Reshaping a minibinder against a tetratricopeptide repeat protein

Let us begin with the surface that the binder covered. The target, a tetratricopeptide repeat protein, offered a patch of glycine, alanine and leucine, a hydrophobic loop built around a tryptophan, and a charged edge of acidic and basic side chains. Across them lay a helical minibinder of 65 residues. All the structures and outcomes here were computed from predicted interfaces, and none was measured.

The target sequence was: MNRQFRKVVQAGALVWMLALGQSVLADGADAALTLQQQWEKARYQMEGDAQLQAYEQLMAQAEKDKAAYPDSADVFAWSGIIKATYAGAKGGLGALKYAKSSKSDLETALGLNEAVMDGGAHNTLGTLYYKVPGWPVGFGDSDKAKEQLQRSLALNPKGIDSNYFYGEFLRDQGDYQGAWQYYEKALAAPPRPARPLADSGRRGEVEDAMEAIRTELD

The starting binder was: SDEELLALISEIIPDMFFSDDKREFRRRAAKIMKAVKKSPGSRREKLRRVLRLLAELKEEILAQQ

Here is the predicted structure of the unmutated complex.
Amino acid sequence: MNRQFRKVVQAGALVWMLALGQSVLADGADAALTLQQQWEKARYQMEGDAQLQAYEQLMAQAEKDKAAYPDSADVFAWSGIIKATYAGAKGGLGALKYAKSSKSDLETALGLNEAVMDGGAHNTLGTLYYKVPGWPVGFGDSDKAKEQLQRSLALNPKGIDSNYFYGEFLRDQGDYQGAWQYYEKALAAPPRPARPLADSGRRGEVEDAMEAIRTELD
Amino acid sequence: SDEELLALISEIIPDMFFSDDKREFRRRAAKIMKAVKKSPGSRREKLRRVLRLLAELKEEILAQQ
Repeated sequence: MNRQFRKVVQAGALVWMLALGQSVLADGADAALTLQQQWEKARYQMEGDAQLQAYEQLMAQAEKDKAAYPDSADVFAWSGIIKATYAGAKGGLGALKYAKSSKSDLETALGLNEAVMDGGAHNTLGTLYYKVPGWPVGFGDSDKAKEQLQRSLALNPKGIDSNYFYGEFLRDQGDYQGAWQYYEKALAAPPRPARPLADSGRRGEVEDAMEAIRTELD
Repeated sequence: SDEELLALISEIIPDMFFSDDKREFRRRAAKIMKAVKKSPGSRREKLRRVLRLLAELKEEILAQQ
């Protein structure tokens, strides 16, 4: 066999091994990691209509992943997070249906693993409870928001996300001094070197939130 | 009808509820809806009261701008 046939066989074997590698890596945890990484790119590196389209594509992929991995708490949690993020970015009358679908996915995730994402499902579910309208329009309930966000803090008391999301709840309730204290706790959280885009993005969001409420602290 | 009242309420809520710069409306609207839910009266009477109070709140908040 000449050198060209050897290169073709090696390239074919490499492509075939990459396809097998994707199959081996395509379990529920790996599917969720892909959703996470693409969500981070959409949230922190995109804006406007391109960002909305990216979230729409991610929601469609998450539906396939839930069908393929019906026992994966991480897949259901990321499906819920993507839908909640989309509802917030889209706004308007159409946002409520995505918020309701998000709640369903997050509740499924919590039923599979109450501690999923180190409490991250509680962060999103809690945020839905205070951002979505209550009776007669939707499921909003600020007491349930607090309950969910306190569970996230109990599961991850030193994490940047748990402290940030509780701070955002307190800010929404008009407790600016309390919100400031939790933003400080969020900034004191250790770096996340495995998630550099999410870590820097969330720290920027905390700093922006602190600047936005600075004049309310007097 | 109840459906018409609910549709009018739903038009007020989403414009103001998901915006980060409408946190005061969201907080006060939630208190209104919770209080009306607990109050006596028929469902239709409660929907009319929610619609009226939320419309008044929206006007008040917009006047502060």

At the outset, the binder's second helix lay against target Gly92, Leu93 and the loop from Val132 to Val137. Its third helix reached the charged edge, including target Lys131, Glu168 and Asp172. Each round made one or more replacements in the best design so far, which I will call the reference.

Round one was K22F, and in the model it appeared to leave the binder better at binding the target. Position 22 sat in a binder loop, where neither lysine nor phenylalanine kept hold of any target residue, so the contacts did not explain the gain. K22F was carried into the reference.

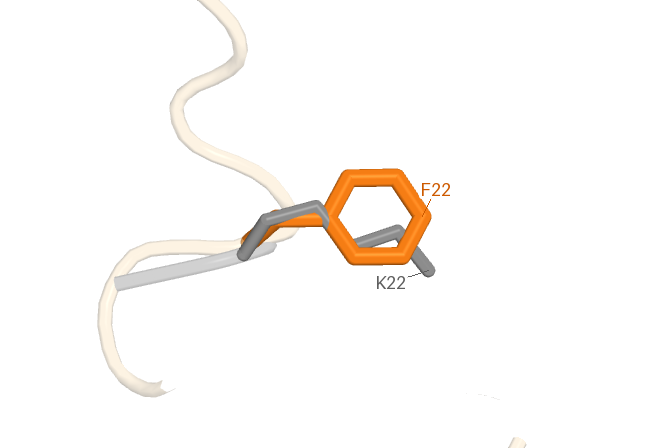
K22F is shown with the old side chain in gray and the new in orange, while target residues, blue in these close-ups, are too distant to appear. Each close-up shows one of several predicted models, with close polar atoms joined by dashes; some don't hold up in repeat predictions, and the text doesn't count them.

Round two tried R23L, and the predicted binding affinity declined. Binder Arg23, in the third helix, had formed salt bridges with target Glu168 and Asp172 while resting against the like-charged Arg171. Leucine merely leaned on Asp172. Binder Arg27 gained hydrogen bonds to target Tyr176 and the Asp172 backbone, but these apparently could not make up for the lost charge pairing. Arg23 stayed.

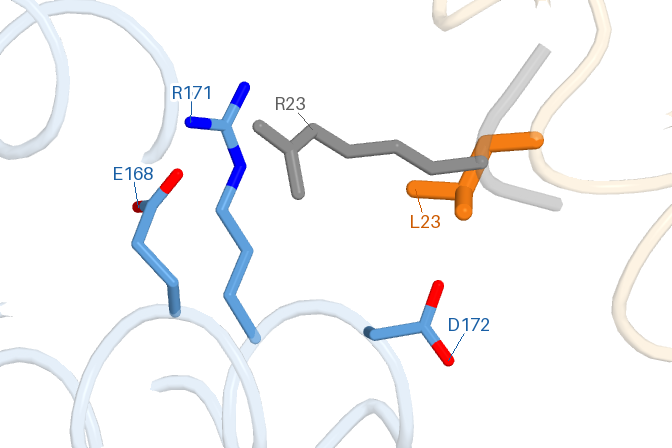
R23L is shown beside target Glu168, Arg171 and Asp172.

With I9P in round three, modelled affinity fell relative to the reference. Binder Ile9, in the loop after the first helix, had only grazed target Pro136 and Val137, and proline lost even that. Binder Met33 and Arg43 gained contacts with the target loop, while Leu6, Phe17 and Val36 lost some. Proline restricts the backbone, so it may have shifted how the binder sat. The replacement was dropped.

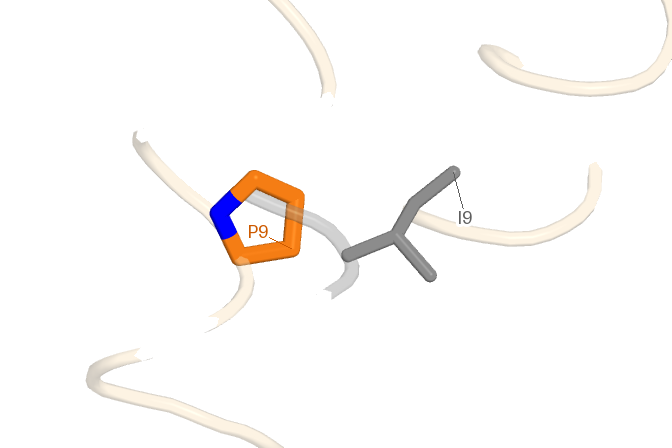
I9P is shown with the old binder laid onto the new pose and no target residue near enough to draw.

Round four combined P14Q+R23W, which in the model left the binder worse at binding. In the binder's second helix, Gln14 kept proline's contact with target Leu93 but lost Gly92. Binder Trp23 gave up the salt bridges and only brushed target Arg171 and Asp172. The lost charge was a plausible cause, given R23L, although this pair could not separate the two effects. Neither was kept.

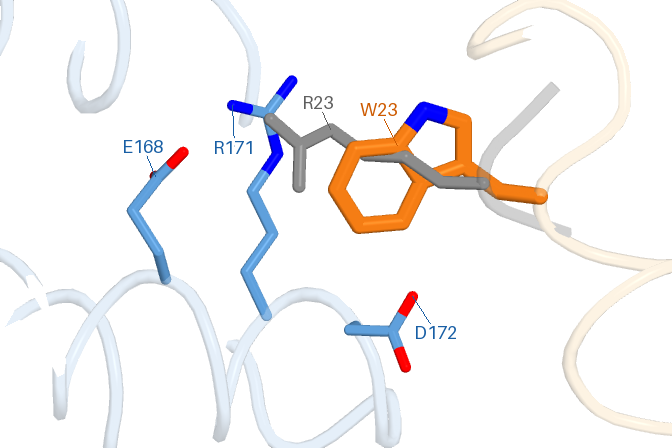
R23W is shown with target Glu168, Arg171 and Asp172.

For F17L+D20P, in round five, predicted affinity declined sharply. Binder Phe17, in the second helix, had rested on target Val132 and Pro133, and Asp20, in the following loop, had paired with target Lys131. Neither new residue held a lasting contact. The binder's Phe18 also lost target Val132, and its Arg23 lost the bridge to Asp172. A smaller hydrophobic group, a missing charge and a stiffer loop could each have contributed. The reference stood.

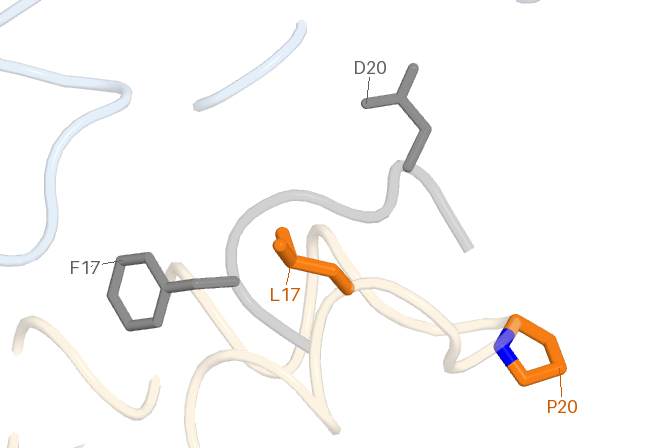
F17L+D20P is shown with the old binder laid onto the new pose and no target residue in drawing range.

Round six brought P14Q+M33N, and computed affinity stayed about level with the reference. This time binder Gln14 lay against target Gly92 and Leu93 and hydrogen bonded to their backbones. In the binder's third helix, Met33 had skimmed the target loop, whereas Asn33 touched Trp135 and bonded to its backbone. Polar groups must give up water to form such bonds, which may be why they brought no net gain. The pair was set aside.

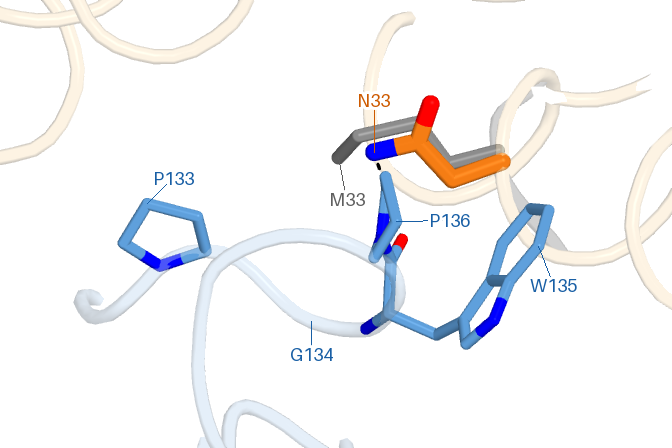
M33N is shown against target Pro133, Gly134, Trp135 and Pro136.

In round seven, R23H appeared to make the modelled binder worse at binding. Histidine made a hydrogen bond to target Asp172 but no salt bridge. It is shorter than arginine and mostly uncharged at neutral pH, so polarity alone seemed insufficient here. Like the leucine and tryptophan variants, it suggested that this acidic spot preferred a long, positive side chain. Arg23 remained.

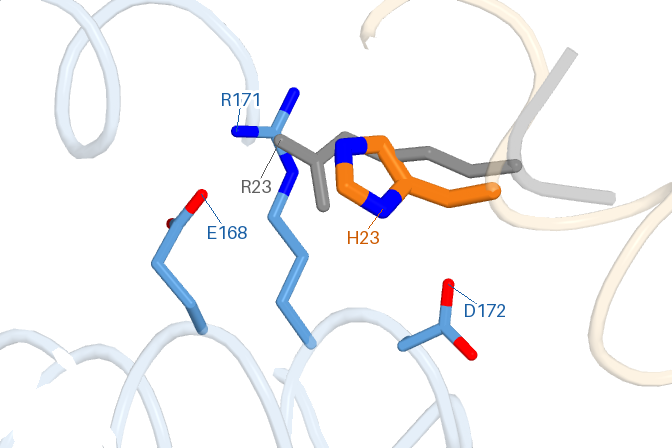
R23H is shown near target Glu168, Arg171 and Asp172.

Round eight was F18P, for which the expected affinity declined. The ring of binder Phe18 had reached from the second helix to target Ala95, Ala99 and Val132, whose small nonpolar side chains suited a bulky partner. Proline made only a glancing contact with target Gly88. Binder Phe17 picked up target Ala95, but the lost ring, and perhaps strain in the helix, probably outweighed that. Phe18 was retained.

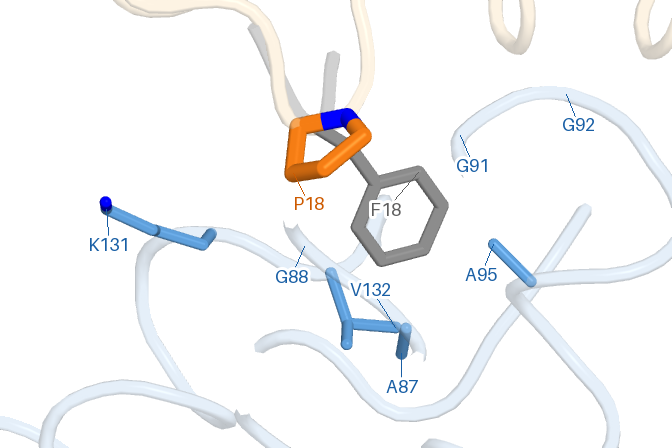
F18P is shown among target residues including Gly88, Ala95 and Val132.

With P14L in round nine, predicted affinity rose relative to the reference. Binder Pro14 had touched target Gly92 and Leu93. Leucine reached Leu93, Leu96, Pro133 and Val137, and binder Leu6 also gained target Val137. The likely benefit was a hydrophobic side chain long enough to span the target's leucine patch and its loop, which glutamine had not done in either pairing. P14L joined K22F in the reference.

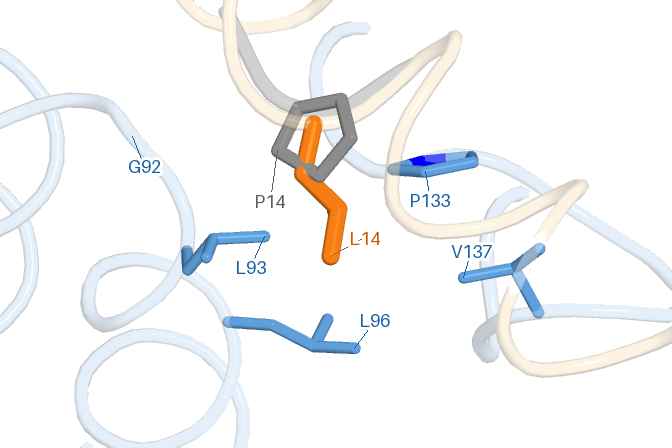
P14L is shown with target Gly92, Leu93, Leu96, Pro133 and Val137.

Round ten, E11D+K34R, left the binder no better or worse at binding in the model. At position 11 in the binder's second helix, either acid only brushed target Leu93. In the third helix, Arg34 turned a faint contact with target Asp143 into a salt bridge and hydrogen bonded to Ser142. Binder Leu6 lost target Val137, so gains and losses may have cancelled, or each may have mattered little. Neither replacement went forward.

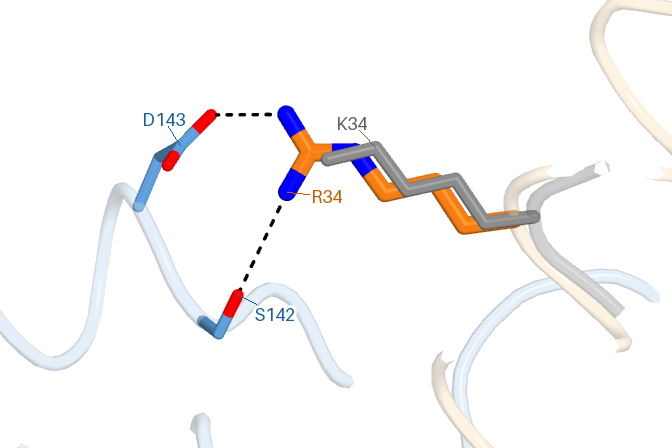
K34R is shown beside target Ser142 and Asp143.

For I9Y+F18Y, in round eleven, computed affinity declined steeply. Binder position 9 moved its contact from target Pro136 to Val137. Binder Tyr18 kept target Ala95 and Val132 but exchanged Ala99 for Lys131. Placing a hydroxyl in that largely nonpolar site may have been costly, but the extra bulk at position 9 could also have been responsible. Both were discarded.

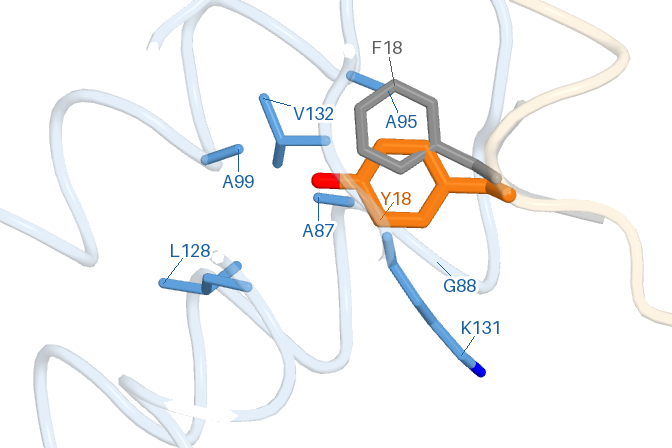
F18Y is shown among target residues including Ala95, Ala99, Lys131 and Val132.

Round twelve paired S10R+R27K, and modelled affinity fell far below the reference. Binder loop position 10 touched the target only lightly, before and after. In the third helix, Arg27 had rested on target Gln173, whereas lysine just skimmed it and its neighbors. Binder Leu14 also lost target Leu96 and Pro133, although Phe18 and Met33 gained contacts with the target loop. The hydrophobic fit may have been disturbed, but neither replacement could be singled out. The reference was unchanged.

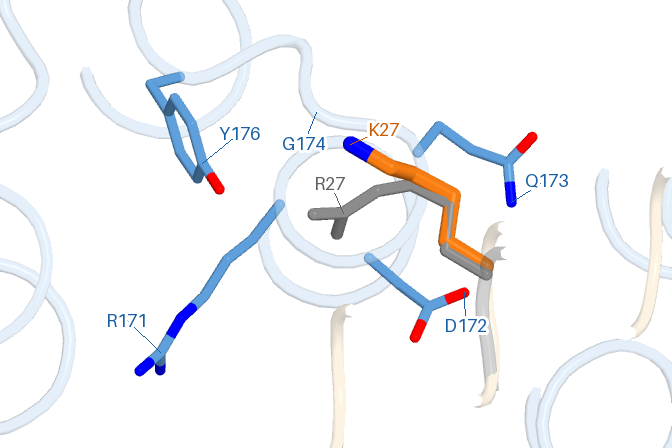
R27K is shown with target Arg171, Asp172, Gln173, Gly174 and Tyr176.

Round thirteen took K34R alone, and the modelled binder appeared to bind about as well as before. Where lysine had grazed target Asp143, arginine again hydrogen bonded to Ser142, this time without the salt bridge. Together with round ten, this suggested that extra polar contacts here were worth little. Lys34 stayed.

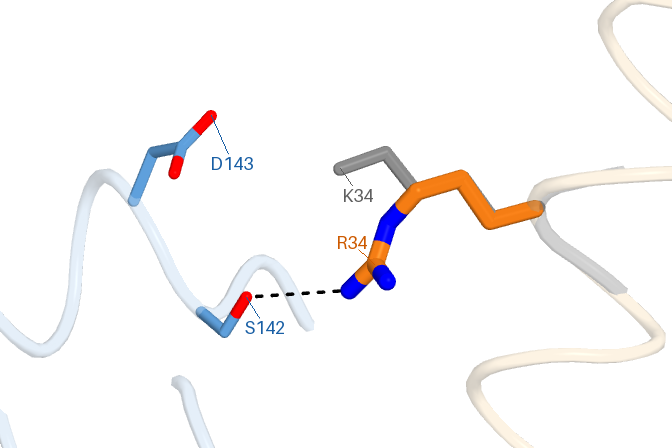
K34R is shown with target Ser142 and Asp143.

For I12E+L51A, in round fourteen, predicted affinity improved. Neither binder position, 12 in the second helix or 51 in the fourth, engaged the target consistently before or after. Elsewhere, binder Ile9 gained target Val137, and binder Glu11 and Leu14 gained target Gly92. Meanwhile, binder Leu6 lost target Pro136, and binder Ile13 lost target Pro133 and Val137. Removing bulky hydrophobic groups may have let the helices settle differently, but the contacts gave no clear explanation, and the credit belonged to the pair. Both entered the reference.

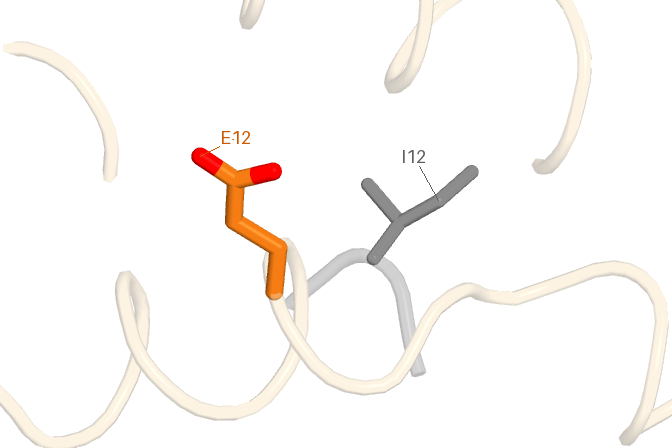
I12E is shown with the old binder laid onto the new pose and no target residue close enough to appear.

With E11Y in round fifteen, expected affinity stayed level with the reference. Binder Glu11 had lain against target Gly92, while tyrosine found no lasting partner. Along the target loop, binder Leu6, Ile13 and Leu14 gained contacts as Ile9 and Met33 lost some, apparently an even trade. Glu11 was kept.

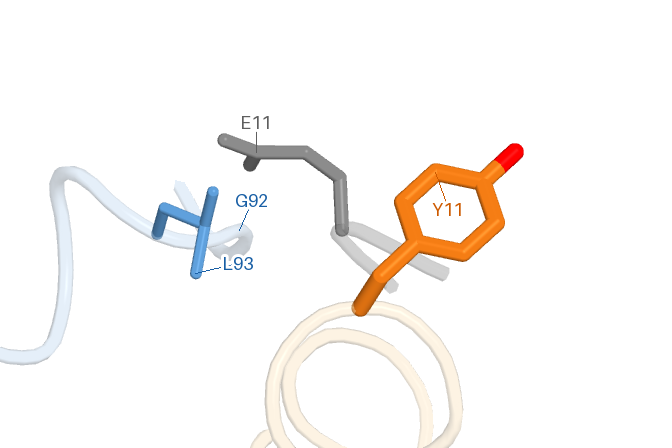
E11Y is shown near target Gly92 and Leu93.

Round sixteen was V50E, which in the model left binding neither better nor worse. Binder Val50, in the fourth helix, had lightly touched target Pro136 and Val137, and glutamate was similarly marginal beside Trp135 and Pro136. Binder Arg43 lost its hydrogen bond to the target Pro136 backbone. Position 50 was probably peripheral enough to tolerate a charge. The replacement was not adopted.

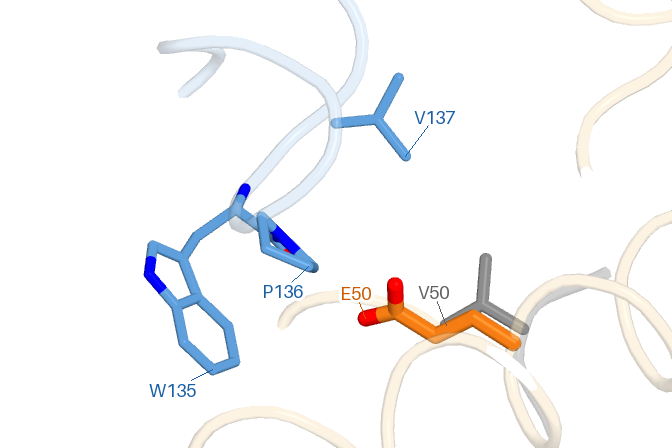
V50E is shown beside target Trp135, Pro136 and Val137.

The best design was therefore the one from round fourteen, carrying I12E+P14L+K22F+L51A. It was predicted to bind far better than the start, and its interface was modelled with confidence.

Its sequence was: SDEELLALISEEILDMFFSDDFREFRRRAAKIMKAVKKSPGSRREKLRRVARLLAELKEEILAQQ

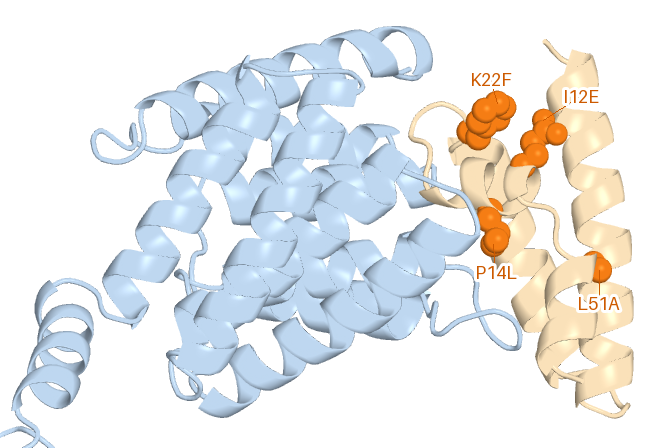
The whole final complex is shown with the target in pale blue, the binder in pale orange and the side chains that differ from the start as orange spheres.

So what did this target want from a binder? The predictions favored a hydrophobic face on the second helix, with leucine at binder position 14 against target Gly92 and Leu93, and phenylalanine at 18 among target Ala87, Ala95, Leu96, Ala99 and Val132. At the charged edge, they favored arginine at binder position 23, pairing with target Glu168 and Asp172. They also supported keeping binder Phe17 on target Pro133, Asp20 by target Lys131 and Arg27 on target Gln173, though those positions were changed only in pairs. Binder Ile9 was best left against the target loop, which the binder's untested Leu6, Lys37, Arg43, Lys46 and Leu47 also covered.

The predictions disfavored proline at 9 or 18, uncharged replacements at 23, and especially the pairs F17L+D20P, I9Y+F18Y and S10R+R27K. Added hydrogen bonds around binder positions 33 and 34 brought no evident benefit. Finally, they favored Phe22, and Glu12 together with Ala51, a reminder that binder residues away from the contact surface could still matter.